# Mutating a minibinder against a Limnobacter thioredoxin family protein

The target is a thioredoxin family protein from an unclassified Limnobacter, possibly one domain of it.

Target sequence: MHYELPDWFKQTFLEIPADIQDAQTRGKKLLIFFHLDDCPYCAYLLQENFAQGANREKIESKFDVIAINVRGDLPVNWIDGTVYSEKQLARKLGVFATPAVLVMGPKPEVSKKIMGYKKPAVFMELLGF

Starting minibinder: MKYSKKEVKKRAKKFGKKLKKKFKNKSKKDQKQLKKFLKIQEYYAKNDPEMLEPMLDFFEEADKKGEDVPQYMNYGVDGSHEALPLKL

Modelled complex:
């Protein structure tokens, strides 16, 4: 199943410490969406929670969202000062499947890790809504 | 990795035995879903034991909390991109 990432997702050079700090200047946290091309459950999660509607409005009010393709080759400056490719970062973080969502904390740190598809009510509750 | 590849494989086998025992009296549908789940773990044990460890951490925590295993798409598995929900 082919899908497109929502246009409102933050365009970024994947400098994660800077992305976390930028979100903080607007009272938001950074959310990292891990995905794979042609992933049906990635498409379901995106459409149900991120693309439109009340769930999108709630998420957008509290989070900047960026995407990492778990097989991607783009360089990512991670919070440990190391540059990883997208796929190397996914492996380092133990992201064995998609979809996956990480919420970043201000230290910086990974404050929450959601693995796999969740129905909308459960997903929003895990994000703190 | 926190553990060696051999230790992670042994841990996966032990967890699999625990789940088989836990599922003994569950429906045929649930037992079929467990069989598919264990096949995926066996594939990781053989082909990517470094990724097996965080997979086990996640599933063992879900088992401890009494939570279901959600649907997900595996990448790096034999082309099976979907796991059915598993009630632990």
């Amino acid at each position: 199943m082919h899908y497109e990432l929502p246009d409102w997702f933050k365009q970024t050079f994947l400098e994660i410490p800077a992305d976390i700090q930028d979100a903080q200047t607007r009272g938001k946290k950074l959310l990292i969406f891990f995905h794979l091309d042609d992933c049906p459950y990635c498409a379901y999660l995106l459409q149900e929670n991120f693309a439109q509607g009340a769930n999108r409005e709630k998420i957008e009010s509290k989070f900047d969202v960026i995407a990492i393709n778990v097989r991607g080759d783009l360089p990512v400056n991670w919070i440990d000062g190391t540059v990883y490719s997208e796929k190397q970062l996914a492996r380092k973080l133990g992201v064995f499947a998609t979809p996956a969502v990480l919420v970043m904390g201000p230290k910086p740190e990974v404050s929450k890790k959601i693995m796999g598809y969740k129905k909308p009510a459960v997903f929003m509750e895990l994000l703190g809504f | 990795m926190k553990y060696s590849k051999k230790e992670v494989k042994k841990r996966a086998k032990k967890f699999g035995k625990k789940l088989k025992k836990k599922f003994k009296n569950k429906s045929k549908k649930d037992q079929k879903q467990l069989k598919k789940f264990l096949k995926i773990q066996e594939y990781y044990a053989k082909n990517d034991p470094e990724m097996l460890e965080p997979m086990l951490d996640f599933f063992e925590e879900a088992d401890k909390k009494g939570e279901d295993v959600p649907q997900y798409m595996n990448y790096g598995v034999d082309g099976s991109h979907e796991a059915l929900p598993l009630k632990l």

Every structure and outcome here is computed, so statements about binding are predictions rather than measurements.

## 1. M51A

With M51A, the modelled interface deteriorates. Met51, in the binder's third helix, lies against the target's Arg91 and Phe96. Alanine is probably too short to reach them, though the model finds no reliable placement for this mutant. The starting sequence remains the best design so far.

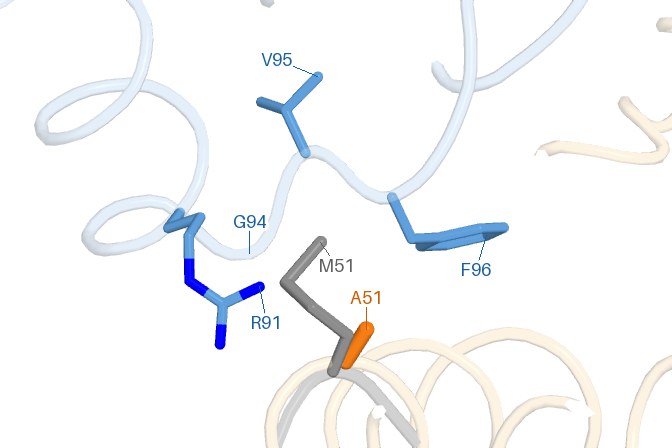
M51A laid onto the earlier pose by target Arg91 and Phe96, with the old side chain gray, the new one orange and target residues blue. Each close-up shows one of several predicted models, with close polar atoms joined by dashes; the text goes by what most predictions agree on, which may be fewer bonds.

## 2. F58L

F58L makes predicted affinity far lower and is dropped. Phe58, in the same binder helix, rests against the target's Phe96 and Met115. Leucine is also hydrophobic, yet the mutant has no dependable pose, suggesting that this spot needs the breadth of an aromatic ring.

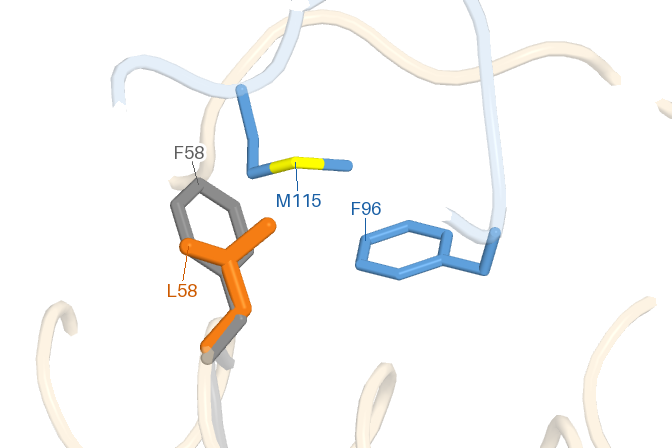
F58L laid onto the earlier pose, with target Phe96 and Met115.

## 3. E50Q/F58A/E82D

E50Q/F58A/E82D ranks far lower and is set aside. It removes the charge behind binder Glu50's salt bridge to target Arg91, strips the ring from position 58, and shortens Glu82, which hydrogen-bonds to target Tyr41. The model cannot place it confidently. Given mutant 2, losing the ring may be explanation enough.

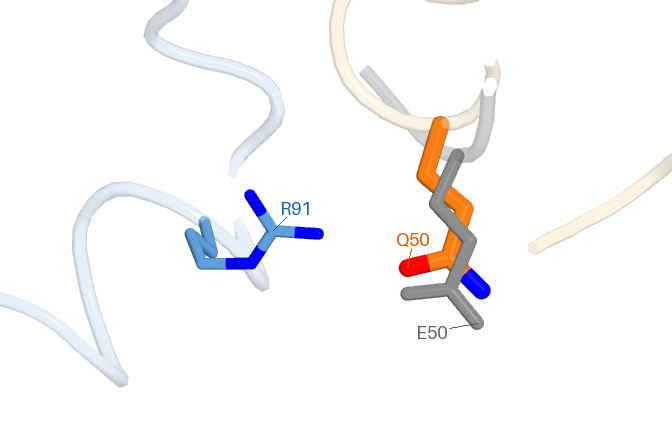
E50Q laid onto the earlier pose, with target Arg91.

## 4. F58Y/P70H

F58Y/P70H leaves predicted affinity about level, so the starting design stays. The binder's Tyr58 still meets target Phe96 and Met115, consistent with a preference for a ring. In a binder loop, position 70 trades target Gly116 for Tyr41. Binder Met51 gains contact with target Gly94 and Val95, while the Glu50 salt bridge and binder Gln71's backbone bond to target Tyr117 disappear. The gains and losses may cancel.

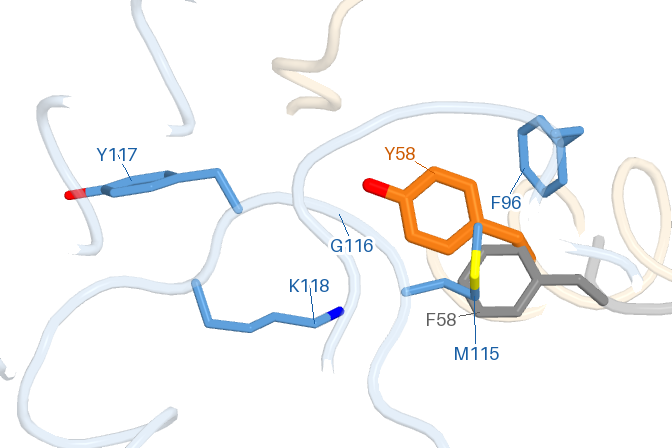
F58Y with target Phe96, Met115 and Gly116 to Lys118.

## 5. Y72R

The modelled interface improves with Y72R, which becomes the best design so far. Tyr72, on the binder's first strand, touches target Phe96 and Ala97. After the mutation the pose shifts: Arg72 lies along target Tyr41 and Tyr117 and takes over the backbone hydrogen bond to Tyr117 from binder Gln71. The binder's Met73 moves from target Cys39 to Phe96 and Ala97. The benefit plausibly comes from this reseating of the strand, with arginine's long, flat-tipped side chain well suited to aromatic neighbours.

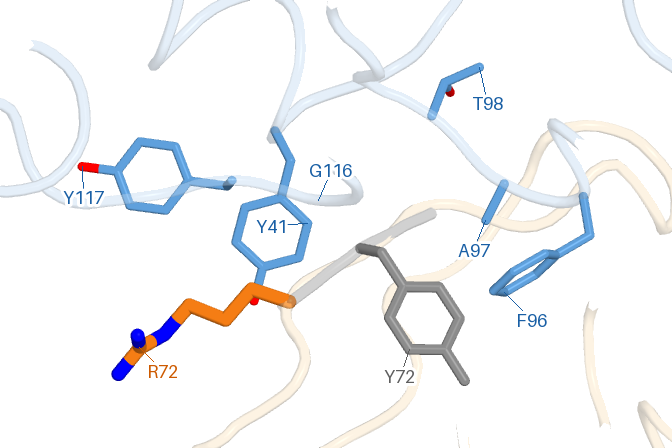
Y72R with target Tyr41, Phe96, Ala97 and Tyr117.

## 6. Y44R/F59M/Y75R

By the model, Y44R/F59M/Y75R is much less likely to bind, and it is discarded. All three original binder residues engage target Phe96: Tyr44, in the second helix, hydrogen-bonds to its backbone, while Phe59 in the third helix and Tyr75 on the first strand press against it. No reliable pose emerges. Removing these rings and adding positive charges probably suits a hydrophobic patch poorly, but the effects cannot be separated.

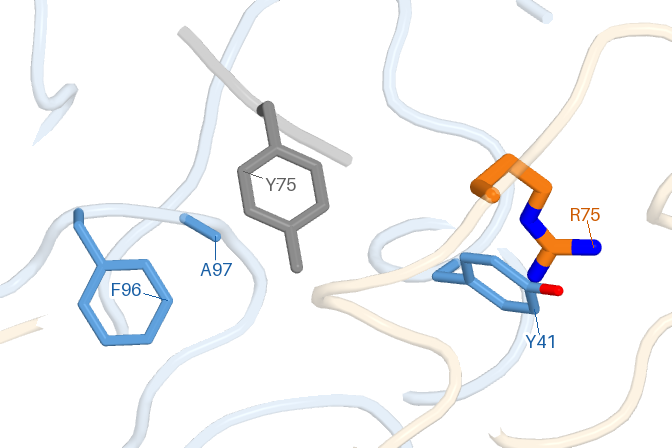
Y75R laid onto the earlier pose, with target Tyr41, Phe96 and Ala97.

## 7. M55L/D78E/E82Q

M55L/D78E/E82Q is expected to hurt badly and is not kept. The binder's Met55 contacts target Phe96 from the third helix, its loop residue Asp78 only grazes target Arg71, and its Glu82 now has no consistent partner. Branched leucine may fit less well than flexible methionine, but without a trustworthy pose the contacts do not explain so large a loss.

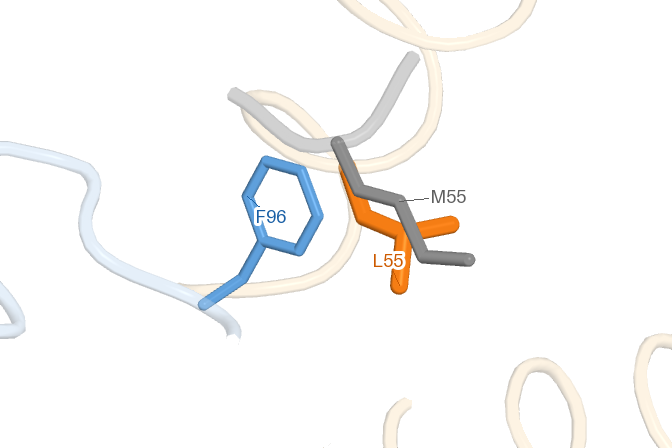
M55L with target Phe96.

## 8. Y75F/H81T

Y75F/H81T ranks higher, and both mutations join the best design so far. The binder's Phe75 keeps tyrosine's contacts with target Phe96 and Ala97, so the hydroxyl seems dispensable. On the second binder strand, His81 has no lasting contact, whereas Thr81 touches target Leu36 and hydrogen-bonds to the backbone of Asp38. Binder Ser80 also gains a backbone hydrogen bond to target Arg71. Threonine's small polar side chain looks useful, although neither mutation is tested alone.

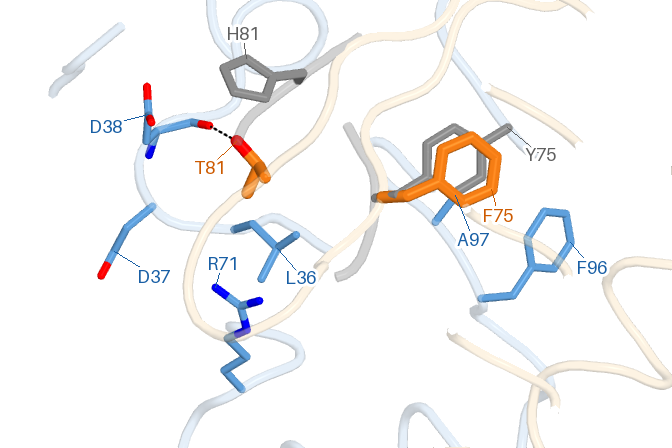
H81T and Y75F, with the old binder laid onto the new pose by target Leu36, Asp38, Arg71, Phe96 and Ala97.

## 9. G79A

Predicted affinity is lower with G79A, so glycine stays. Gly79, in the loop between the binder's strands, makes a backbone hydrogen bond to target Arg71, which Ala79 merely brushes. Binder Met51 also loses target Ala90. Glycine can adopt backbone angles that other residues resist, which may be what lets the loop make that bond.

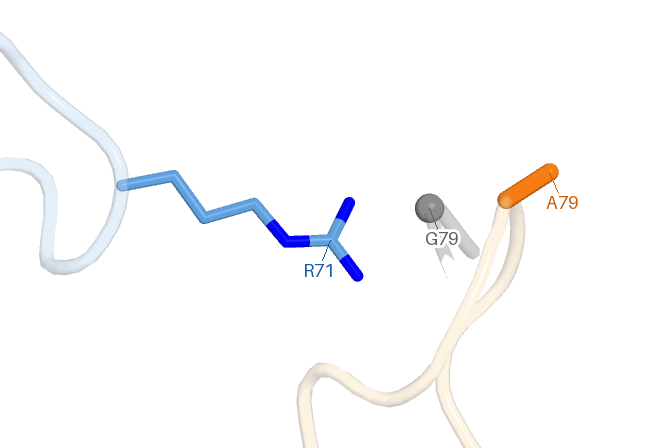
G79A with target Arg71.

## 10. D48E/Q71E/F75M

The modelled interface deteriorates sharply with D48E/Q71E/F75M, and it is rejected. The binder's loop position 48 keeps its salt bridge to target Arg91, and its position 71 stays marginal. Met75 still reaches target Phe96 but loses Ala97, and binder Met73 loses Phe96. Poorer coverage of this patch without the ring at 75 is a reasonable suspect, though an unproven one.

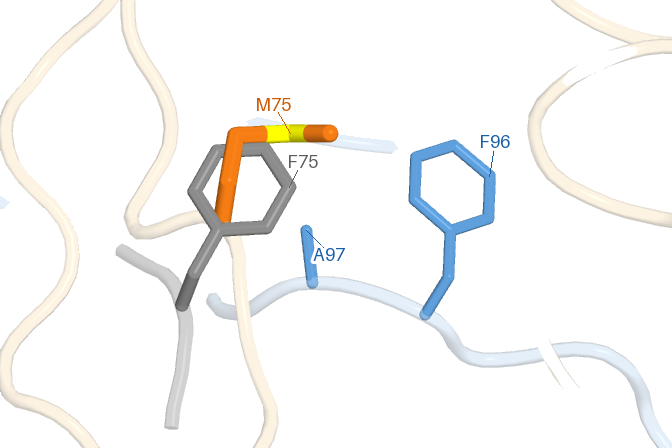
F75M with target Phe96 and Ala97.

## 11. F75N/G79L

F75N/G79L ranks far below the best design so far and goes no further. Small, polar asparagine replaces the binder ring that covers target Phe96 and Ala97, and leucine replaces the loop glycine bonded to target Arg71. The model settles on no convincing pose. Either mutation could be responsible, in keeping with mutants 9 and 10.

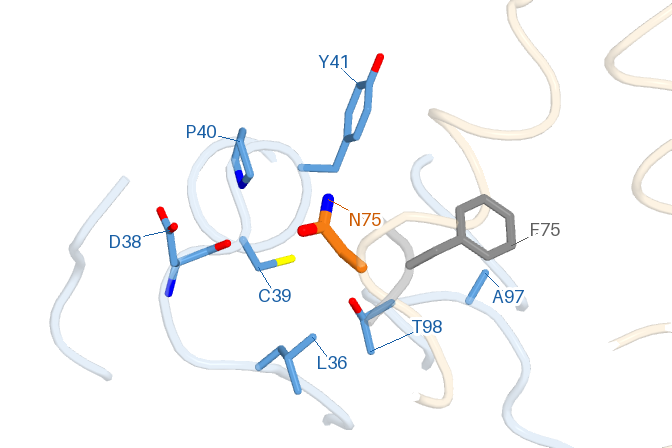
F75N with target Leu36, Asp38 to Tyr41, Ala97 and Thr98.

## 12. F58M/N74F/T81Y

F58M/N74F/T81Y has a far lower predicted affinity and is abandoned. Asn74, on the binder's first strand, touches target Cys39 and Tyr41, hydrogen-bonds to the Tyr41 backbone, and pairs backbone to backbone with Thr98. Phenylalanine has no side-chain group to make the bond to Tyr41. The binder also loses its ring at 58 and gains bulk at 81, facing target Leu36 and Asp38. With no reliable pose, the cause stays open.

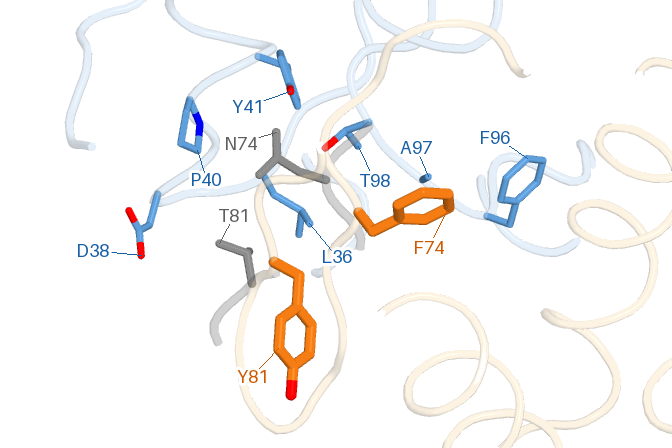
N74F and T81Y laid onto the earlier pose, with target Leu36, Asp38, Tyr41 and Thr98.

## 13. N74I

N74I alone makes binding much less likely, by the model, and is dropped. The binder's Ile74 leaves target Cys39 and Tyr41 for Val70, Phe96 and Ala97, and its backbone pairs with Phe96 instead of Thr98. Binder Thr81 also loses its bond to target Asp38. The strand appears to slip out of register, a cost that the new hydrophobic contacts seemingly cannot repay.

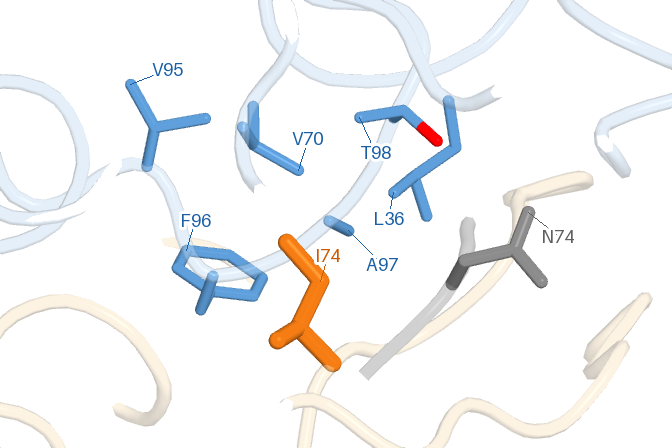
N74I, with the old binder laid onto the new pose by target Val70, Phe96, Ala97 and Thr98.

## 14. N74Y

N74Y ranks lower, though less drastically than N74I, and asparagine is retained. The binder's Tyr74 keeps the backbone pairing with target Thr98 and spreads over Leu36, Asp38, Cys39 and Pro40, but the bond to Tyr41 is gone. Binder Gly76 replaces Ser80 in bonding to target Arg71. Holding the register may limit the damage, while asparagine's compact amide apparently serves better than a larger surface.

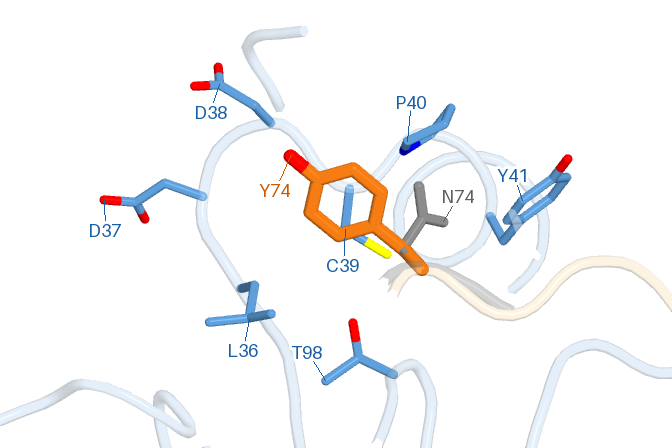
N74Y with target Leu36 to Tyr41 and Thr98.

## 15. V69E

V69E is expected to help and is carried into the best design so far. Val69, in the loop before the binder's first strand, makes no steady contact, whereas Glu69 forms a salt bridge with target Lys119. That lysine also lies near the binder's positive Arg72, so the acid may ease a repulsion as well as add an attraction.

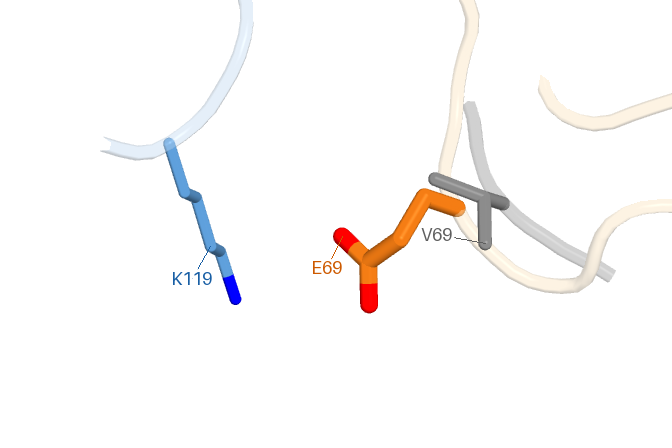
V69E with target Lys119.

## 16. Y44F/P54I/P85S

Predicted affinity is higher with Y44F/P54I/P85S, making it the best design so far. In the binder's third helix, Ile54 keeps proline's contact with target Gly94 and adds Phe96. Binder Phe44 gives up the hydrogen bond to target Phe96 and only skims it, while position 85, on the second strand, stays at the fringe of target Tyr41. Contacts from binder Met73 to target Met115 and binder Thr81 to target Leu36 lapse. Better hydrophobic cover from isoleucine is a plausible reason for the gain, but no mutant isolates it.

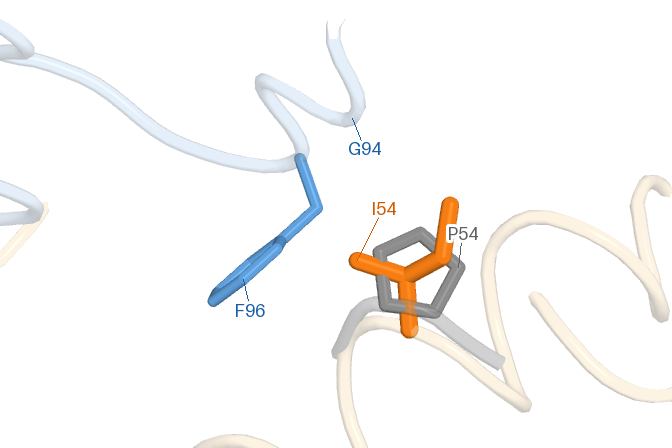
P54I with target Gly94 and Phe96.

## 17. D48W/F58P/M73Q

D48W/F58P/M73Q is expected to hurt severely and is not adopted. Tryptophan cannot maintain binder Asp48's salt bridge to target Arg91. Proline removes the ring at 58 and may distort the helix, and glutamine puts a polar group where binder Met73 covers target Phe96, Ala97 and Gly116. Any of these could explain why the model cannot place the mutant reliably.

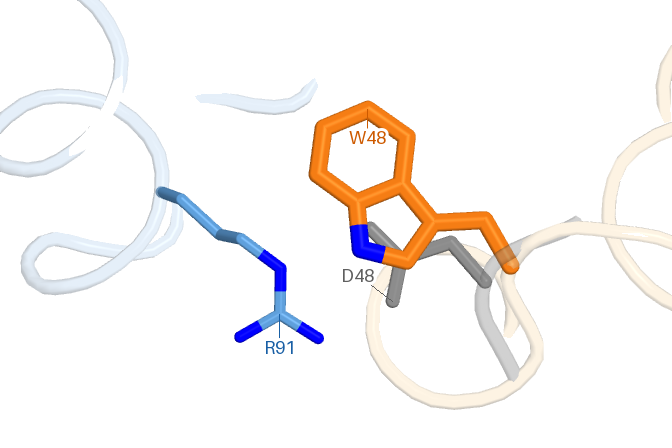
D48W laid onto the earlier pose, with target Arg91.

## What the predictions favor

The best design overall is mutant 16, carrying Y44F/P54I/V69E/Y72R/Y75F/H81T/P85S. It ranks far higher than the start and has a confidently modelled interface.

Final sequence: MKYSKKEVKKRAKKFGKKLKKKFKNKSKKDQKQLKKFLKIQEYFAKNDPEMLEIMLDFFEEADKKGEDEPQRMNFGVDGSTEALSLKL

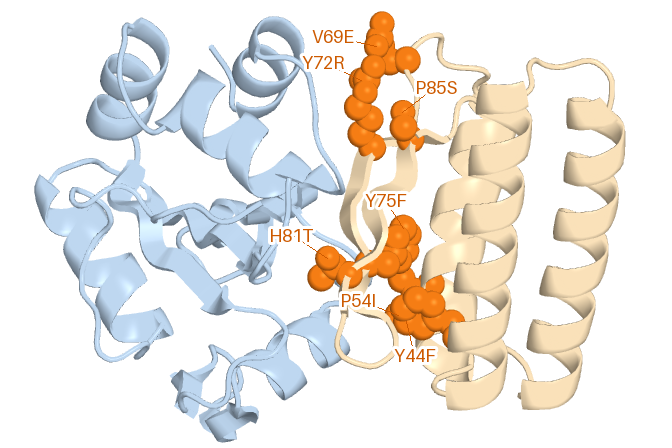
The final complex, with the target pale blue, the binder pale orange and side chains that differ from the start as orange spheres.

The predictions favor a hydrophobic cradle around the target's Phe96, built from binder Met51, Ile54, Met55, Phe58, Phe59, Met73 and Phe75. Position 51 seems to need a long side chain, and 58 an aromatic ring that also reaches target Met115. A ring looks preferable at 75 too, although its replacements all come with other mutations.

Beside this cradle, the binder's first strand makes backbone bonds from Arg72 to target Tyr117 and from Asn74 to target Thr98, with Asn74 also bonding to target Tyr41. Small binder residues suit the stretch that follows: flexible Gly79 and Ser80 near target Arg71, and Thr81 at the backbone of target Asp38. Binder acids meet the target's positive charges, with Asp48 and Glu50 at Arg91 and Glu69 at Lys119. Of these acids, only Glu69 is tested alone.

The model disfavors shrinking the binder's Met51, losing the rings at 58 or 75, adding a side chain at Gly79, and trading Asn74's amide for hydrophobic bulk.